Interviewer: The target is a DUF952 domain-containing protein from Cyanophyceae: MQIVFHIVARKETENRKSRAYYEPSSLLTEGFIHCSYLHQVCRVANLFYQGQTDLLLMEIDKTKIGCQVIDEDLYDSGETFPHVYGKIPWYAVIAVHEFPTNEDGTFNLPSSVVAK

The starting antibody Fv, numbered sequentially along each chain, is: VH: QVQLVQSGGEVKKPGASVKVSCKASGYNIGSRPLSWVRQAPGQGLEWMGWIKQKINRTNYEQKFQGRVTMTTDTSTGTAYMELRSLTSDDTAVYYCAREILFRKGFQSTWNNVVWGQGTTVTVSS VL: DIQLTQSPDSLAVSLGERATINCKSSQSLDESLGGENYLAWYQQKPGQPPKLLIYWASNRASGVPDRFSGSGSGTDFTLTISSLQAEDVAVYYCQQHYLLKWTFGGGTKVDIK

Computed backbone of the complex, before any changes:
Amino acid sequence: MQIVFHIVARKETENRKSRAYYEPSSLLTEGFIHCSYLHQVCRVANLFYQGQTDLLLMEIDKTKIGCQVIDEDLYDSGETFPHVYGKIPWYAVIAVHEFPTNEDGTFNLPSSVVAK
Amino acid sequence: QVQLVQSGGEVKKPGASVKVSCKASGYNIGSRPLSWVRQAPGQGLEWMGWIKQKINRTNYEQKFQGRVTMTTDTSTGTAYMELRSLTSDDTAVYYCAREILFRKGFQSTWNNVVWGQGTTVTVSS
Amino acid sequence: DIQLTQSPDSLAVSLGERATINCKSSQSLDESLGGENYLAWYQQKPGQPPKLLIYWASNRASGVPDRFSGSGSGTDFTLTISSLQAEDVAVYYCQQHYLLKWTFGGGTKVDIK
Repeated sequence: MQIVFHIVARKETENRKSRAYYEPSSLLTEGFIHCSYLHQVCRVANLFYQGQTDLLLMEIDKTKIGCQVIDEDLYDSGETFPHVYGKIPWYAVIAVHEFPTNEDGTFNLPSSVVAK
Repeated sequence: QVQLVQSGGEVKKPGASVKVSCKASGYNIGSRPLSWVRQAPGQGLEWMGWIKQKINRTNYEQKFQGRVTMTTDTSTGTAYMELRSLTSDDTAVYYCAREILFRKGFQSTWNNVVWGQGTTVTVSS
Repeated sequence: DIQLTQSPDSLAVSLGERATINCKSSQSLDESLGGENYLAWYQQKPGQPPKLLIYWASNRASGVPDRFSGSGSGTDFTLTISSLQAEDVAVYYCQQHYLLKWTFGGGTKVDIK
């Protein structure tokens, strides 16, 4: 698996053209950036982002991140997630997908992400 | 189950050092932040710092910067907190505590969920 | 640096009555810098390590009885014990973190009147 995903509010991507790095506040408050593998994306969205709107899904080439990416379970959940321990260069971001919210507040994978 | 078991109480003279151990079972000691918190007799809790060995990071409270060293020996599953240049003001119970992450929306917060039993350090002439 | 001021320093409450503990932060934390939601409450009984009661200002930790509730936002937070039990005699601490540094309040001792 060479691809990781990051759920983000649209506002946080608006400086992409003016900055070399994606540098969210979670680096200051939590110490890392939350990411997910493809099979985890919708479960994470439905558990933690339910009802949130105006979201995007960043598709990221894990090999281009450059800083430590650690699969770890910090939640005592029994499942590991990829955590990025530094800022992410924008050139590592392959695509930014719309991540629309269903009327009931849930999420499905965007058609732009589903391989076929 | 996750447990943290600390070393026994110590009596030290001013100017000495103390090294308190914290042995983990049920998880990899270096894989998440471990905080050290102390409590002087009749006083409140005072955070000293944390260590996360897996990412080679420590964060010490300014008051202890230069006097404290936090380390982890993953081969034995044991963390250590060493406090140097002791004074009587360092008399306290010292706790290690494992952080766990809780999520709510876009945010997560660290909290101390599993605590060691505490180690009493007495600094007297 | 954040300072947390608890009040009162101690209180005595009759068995079955309501106990209320306040915690005031020295500044209003916005969510980009750790947020008001990063407030926790801990219980410490004599001779024991602290135990997490409340996180995110109002969420009960697993196994914490319903009589414990947290509320508040901005700089002002409250822990309420709706019906004090004998086993609730303890010292209670609020706690916040800011830029990955942790701060505890001074504590509030709760006794049976």

All structures and outcomes here are predicted, and none is measured.

Does H:p.Ser31Ala/L:p.Leu100Val, in the binder's heavy (H:) and light (L:) chains, leave binding increased, decreased or unchanged?

Designer: Decreased, the predictions say. L:Leu100 in CDR-L3 rests against target Glu30, whereas the shorter valine only grazes target Leu28. Position H:31 in CDR-H1 makes little contact either way. The lost packing is a plausible cause, but neither substitution is isolated. The starting design remains the template.

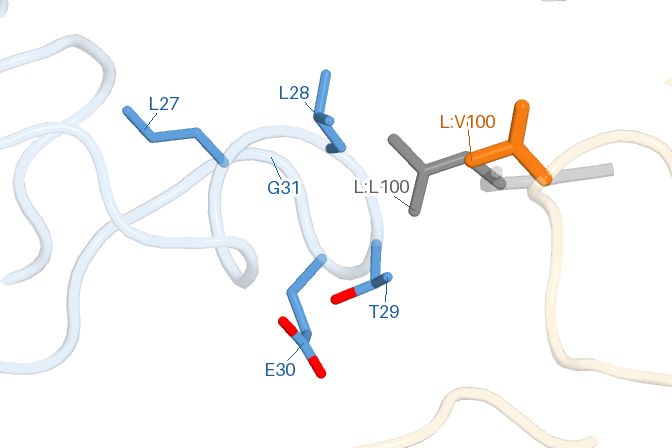
L:p.Leu100Val near target Leu28 and Glu30, with the old side chain gray, the new one orange and target residues blue. In every panel, a dashed line is a polar contact in that particular model; the text counts only contacts that most of the models share.

Interviewer: Does H:p.Arg103Leu hurt binding?

Designer: Yes, it hurts predicted binding. H:Arg103 in CDR-H3 lies against target His34, Phe48 and Tyr75 and hydrogen-bonds to Tyr49. Leucine keeps the packing but cannot make that bond. H:Trp110 also loses its hold on the target, suggesting that the disturbance spreads along the loop.

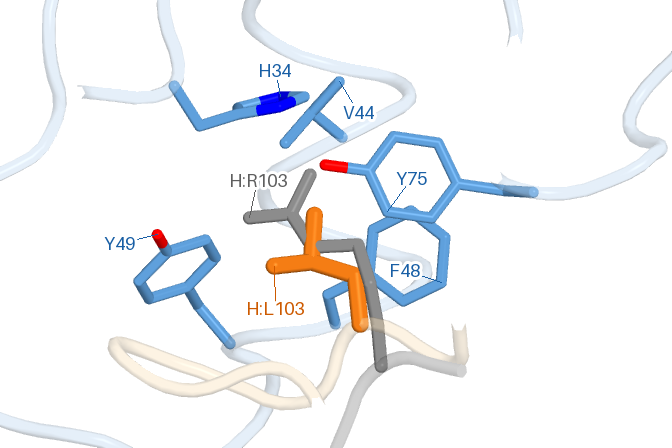
H:p.Arg103Leu among target His34, Phe48, Tyr49 and Tyr75.

Interviewer: Is H:p.Ile100Leu a neutral change?

Designer: Yes, neutral as modelled. Both side chains at this CDR-H3 position lean on target Tyr75 and Asp76, consistent with their similar size and hydrophobicity. The template keeps isoleucine.

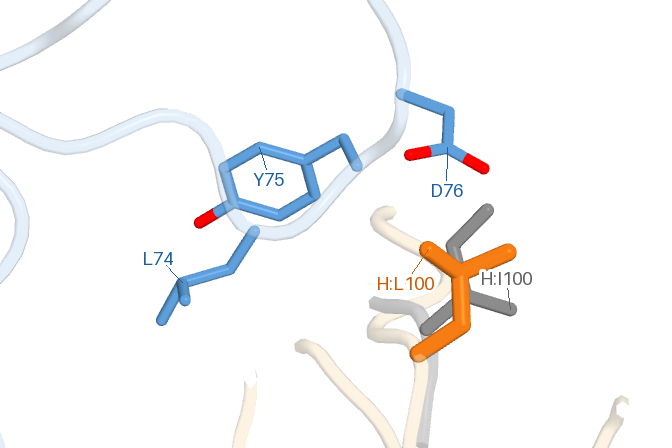
H:p.Ile100Leu beside target Leu74, Tyr75 and Asp76.

Interviewer: True or false: the H:p.Ile100Ala/H:p.Phe106Tyr mutant binds less tightly than the template.

Designer: True, it is predicted to bind less tightly. Alanine no longer reaches target Tyr75 and Asp76, and the salt bridge from H:Arg98 to Asp76 disappears. Further along CDR-H3, H:Phe106 contacts target Val8, Ala9, Tyr49 and Leu55, while the more polar tyrosine sits against Phe48 instead. Either substitution could be responsible.

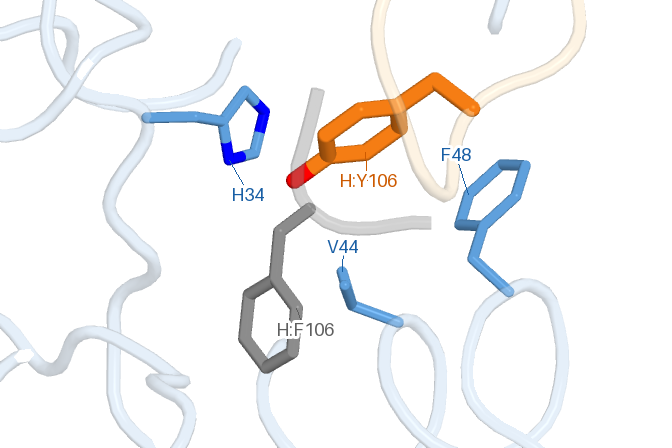
H:p.Phe106Tyr near target His34, Val44 and Phe48, with the old binder laid onto the new pose.

Interviewer: How would you classify binding after H:p.Arg98His/L:p.Leu100Tyr?

Designer: Decreased, by prediction. Histidine, shorter and mostly uncharged, loses the salt bridge from the base of CDR-H3 to target Asp76. The light-chain tyrosine only brushes target Leu28, Thr29 and Glu30, despite its bulk. H:Lys52 also loses its bonds to target Glu72 and Tyr85.

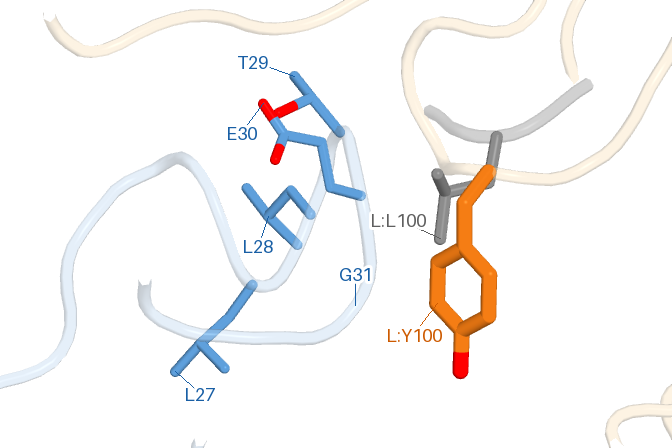
L:p.Leu100Tyr beside target Leu28, Thr29 and Glu30.

Interviewer: Does H:p.Arg103Gly/H:p.Ser108Lys hurt binding?

Designer: Yes, the computed loss is large. The mutant cannot be placed reliably, so its contacts are unknown. Glycine removes the side chain that lies among the target's aromatic rings, and lysine puts a long, charged chain where a small serine meets target Glu30. Their effects cannot be separated.

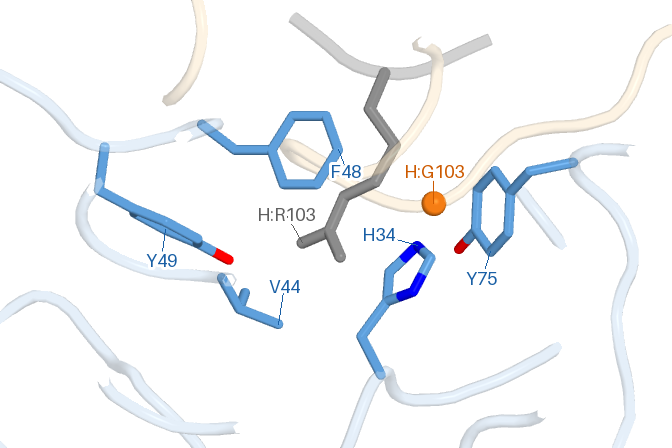
H:p.Arg103Gly laid onto the earlier pose, near target His34, Phe48, Tyr49 and Tyr75.

Interviewer: Is H:p.Gly105Ala neutral for binding?

Designer: No, it is expected to be detrimental. This CDR-H3 glycine skims target Phe48 and Tyr49. Alanine packs against Tyr49, but H:Phe106 loses target Val8, and H:Ser108 its packing on target Glu30. Despite new contacts from CDR-H2, the added methyl may favor a less suitable loop shape.

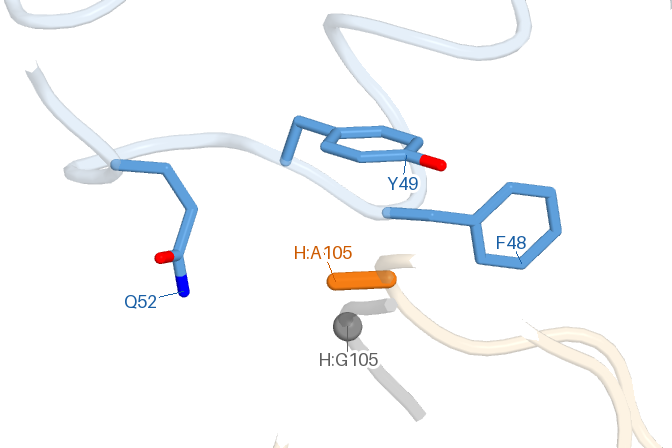
H:p.Gly105Ala beside target Phe48, Tyr49 and Gln52.

Interviewer: True or false: H:p.Ser108Leu/L:p.Tyr38Arg binds less tightly than the template.

Designer: True, modelled binding is weaker. Leucine keeps the backbone hydrogen bond to target Glu30 and adds packing on Phe32 and Tyr75. In CDR-L1, however, arginine gives up the tyrosine's packing on target Thr29. Both H:Arg98 and H:Ile100 also let go of target Asp76, so the losses apparently outweigh the local gain.

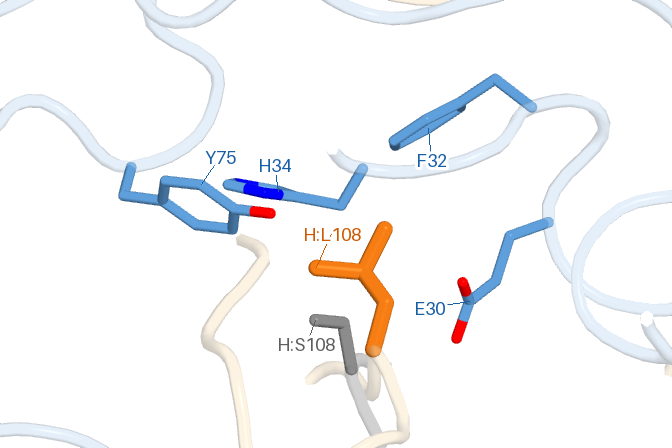
H:p.Ser108Leu among target Glu30, Phe32, His34 and Tyr75.

Interviewer: With H:p.Ile55Asn/H:p.Phe106Leu, is binding increased, decreased or unchanged?

Designer: Greatly decreased in the prediction, with no dependable pose. Asparagine puts a polar group where H:Ile55 in CDR-H2 meets target Tyr85, while leucine replaces the ring lying against target Val8, Ala9, Tyr49 and Leu55. This mutant cannot tell us which matters more.

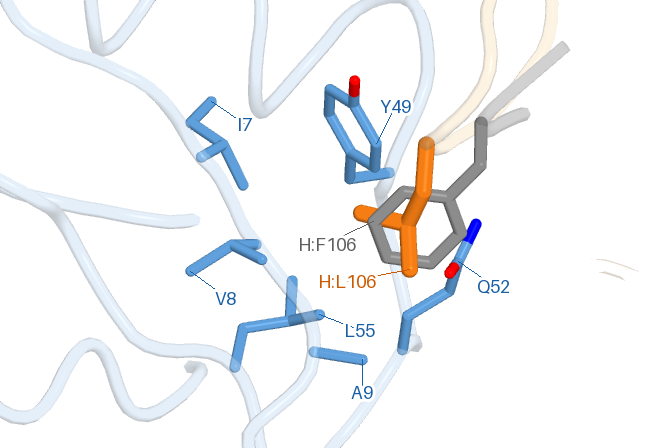
H:p.Phe106Leu near target Val8, Ala9, Tyr49 and Leu55.

Interviewer: Does H:p.Arg103Tyr/H:p.Trp110Lys hurt binding?

Designer: Yes, predicted binding suffers badly. Tyrosine preserves the arginine's contacts except the one with target Phe48. H:Trp110 in CDR-H3 hydrogen-bonds to the target's Glu30 backbone and covers Leu74, and lysine does neither. The H:Arg98 salt bridge goes too. Losing the broad indole ring may be costly, though that is not isolated here.

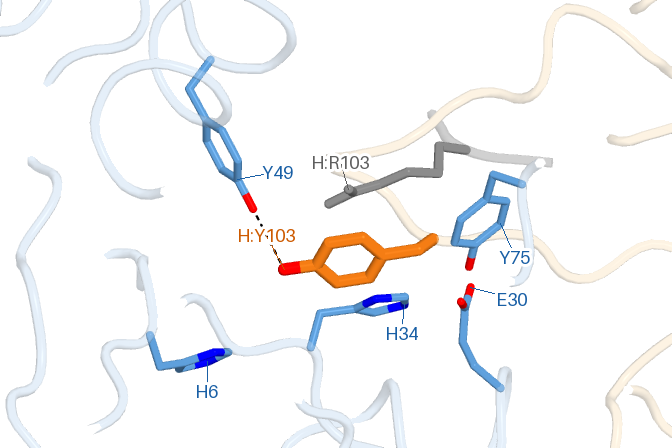
H:p.Arg103Tyr near target His34, Tyr49 and Tyr75, with the old binder laid onto the new pose.

Interviewer: Is H:p.Gln107Tyr a neutral change?

Designer: No, it's detrimental as modelled. Neither residue engages much: glutamine grazes target Glu30, and tyrosine grazes Tyr75. Neighboring H:Phe106 loses target Val8 and Ala9, so the cost may come indirectly, through a shift in CDR-H3.

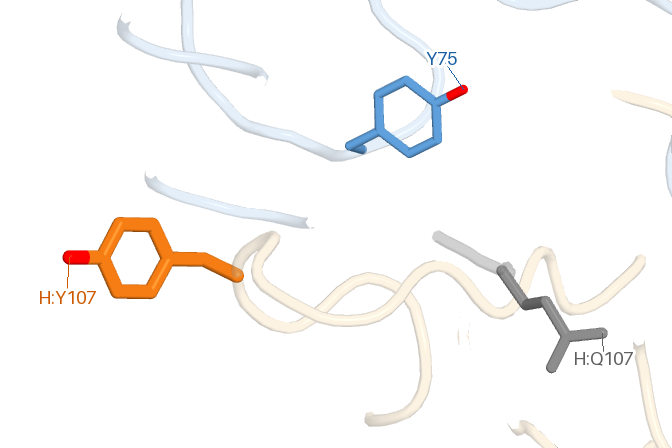
H:p.Gln107Tyr near target Tyr75, with the old binder laid onto the new pose.

Interviewer: True or false: H:p.Ile55Thr binds less tightly than the template.

Designer: True, it is predicted to bind far less tightly, and no trustworthy pose emerges. Threonine is smaller and more polar than the isoleucine resting on target Tyr85. Together with the asparagine mutant, this suggests that the position needs a substantial hydrophobic side chain. The template is still the starting design.

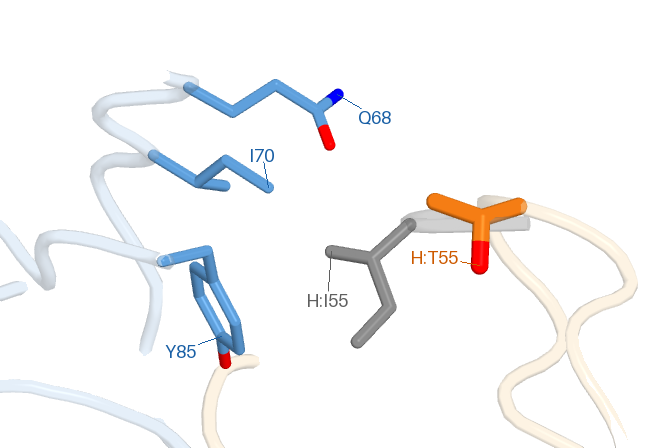
H:p.Ile55Thr laid onto the earlier pose, near target Gln68, Ile70 and Tyr85.

Interviewer: How would you classify binding after H:p.Phe106Gly?

Designer: Increased, according to the prediction. The ring's packing on target Val8, Ala9, Tyr49 and Leu55 gives way to a backbone-to-backbone hydrogen bond with Phe48. H:Ser108 gains target Tyr75, although H:Ile100 and H:Leu101 lose packing. Glycine may let the main chain approach in a way that bulkier residues hinder. This mutant becomes the template.

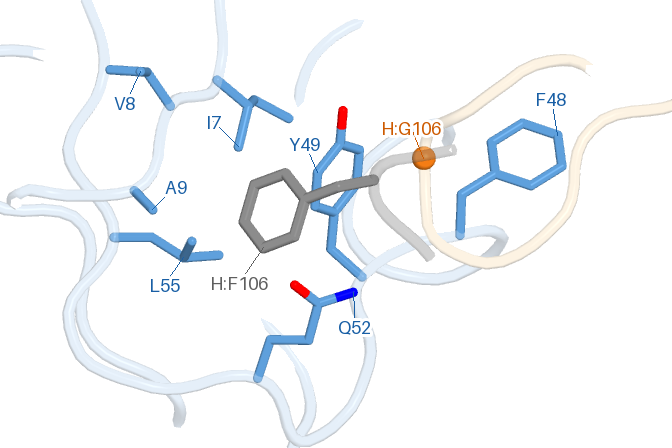
H:p.Phe106Gly near target Val8, Ala9, Phe48, Tyr49 and Leu55.

Interviewer: Does H:p.Arg32Tyr/H:p.Lys54Arg hurt that template's binding?

Designer: No, it is predicted to help. In CDR-H1, tyrosine trades the salt bridge with target Asp76 for a hydrogen bond. It loses the bond to the target's Leu74 backbone, keeps the one to Asp73 and packs against both residues, perhaps because a flat ring suits this loop. In CDR-H2, arginine rests on target Ile70 as lysine does. Elsewhere, H:Leu101 and H:Gly105 gain backbone bonds to target Leu74 and Phe48, while H:Ser108 loses contacts. Neither substitution can take sole credit, and both enter the template.

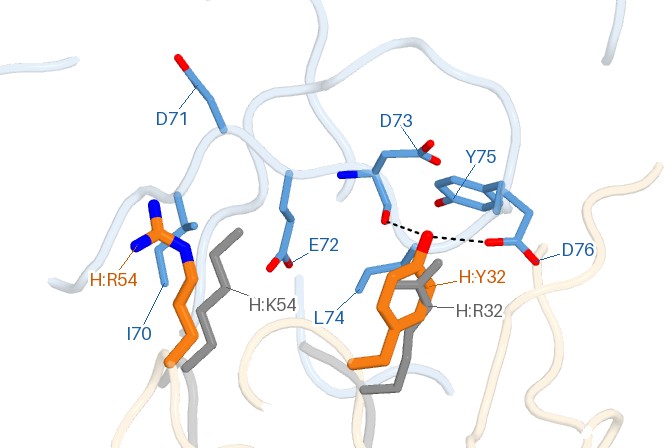
H:p.Arg32Tyr/H:p.Lys54Arg along target Ile70, Asp73, Leu74 and Asp76.

Interviewer: Is H:p.Ile100Arg/H:p.Arg103Pro neutral for binding?

Designer: No, it's computed to be beneficial. In this template H:Ile100 hardly reaches the target. Arginine packs on target Tyr75 and Asp76, hydrogen-bonds to the Tyr75 backbone and pairs its charge with Asp76. Proline keeps the packing on target Phe48 and Tyr75 but gives up His34. H:Arg103 already lacks its bond to target Tyr49 here, which may make it cheaper to replace than before. Proline could be helpful or merely tolerated; both substitutions are kept.

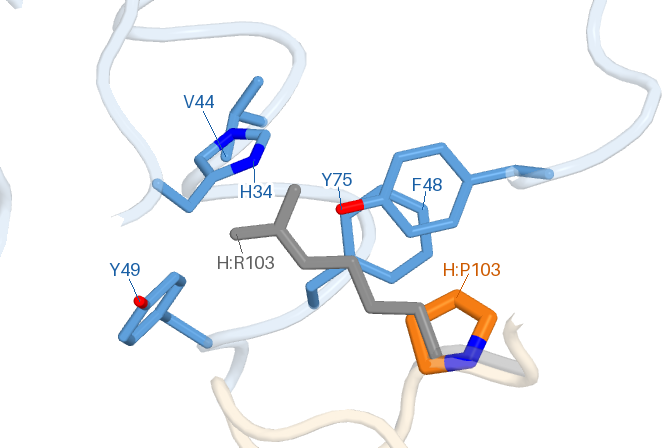
H:p.Arg103Pro among target His34, Phe48, Tyr49 and Tyr75.

Interviewer: Which design is best overall?

Designer: The one carrying H:p.Arg32Tyr/H:p.Lys54Arg/H:p.Ile100Arg/H:p.Arg103Pro/H:p.Phe106Gly. It is predicted to bind far better than the start, with a confidently modelled interface.

Its sequence is: VH: QVQLVQSGGEVKKPGASVKVSCKASGYNIGSYPLSWVRQAPGQGLEWMGWIKQRINRTNYEQKFQGRVTMTTDTSTGTAYMELRSLTSDDTAVYYCARERLFPKGGQSTWNNVVWGQGTTVTVSS VL: DIQLTQSPDSLAVSLGERATINCKSSQSLDESLGGENYLAWYQQKPGQPPKLLIYWASNRASGVPDRFSGSGSGTDFTLTISSLQAEDVAVYYCQQHYLLKWTFGGGTKVDIK

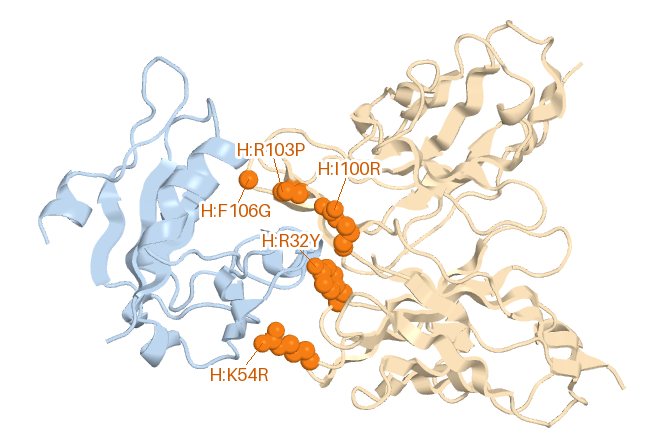
The whole final complex, with the target pale blue, the binder pale orange and side chains that differ from the start as orange spheres.

Interviewer: What does this target want from a binder?

Designer: The predictions favor a close grip on the target loop from Asp73 to Asp76. H:Arg98 and H:Arg100 supply positive charge, H:Tyr32 a ring that also hydrogen-bonds, and H:Leu101 and H:Trp110 hydrophobic cover for target Leu74. Nearby, they favor hydrophobic H:Ile55 against target Tyr85, with H:Lys52 pairing with target Glu72 and H:Arg54 lying along target Ile70.

Around target Phe48, they favor a compact CDR-H3 tip, with H:Pro103 packing and H:Gly105 and H:Gly106 bonding through their backbones. H:Ser108, L:Tyr38, L:Leu99 and L:Leu100 hold the target stretch from Leu28 to Gly31.

They disfavor small polar residues at H:55, alanine at H:105, tyrosine at H:107 and leucine alone at H:103. Mutants that lose the H:Arg98 salt bridge or H:Trp110's contacts also fare worse in the predictions, even when they gain contacts elsewhere.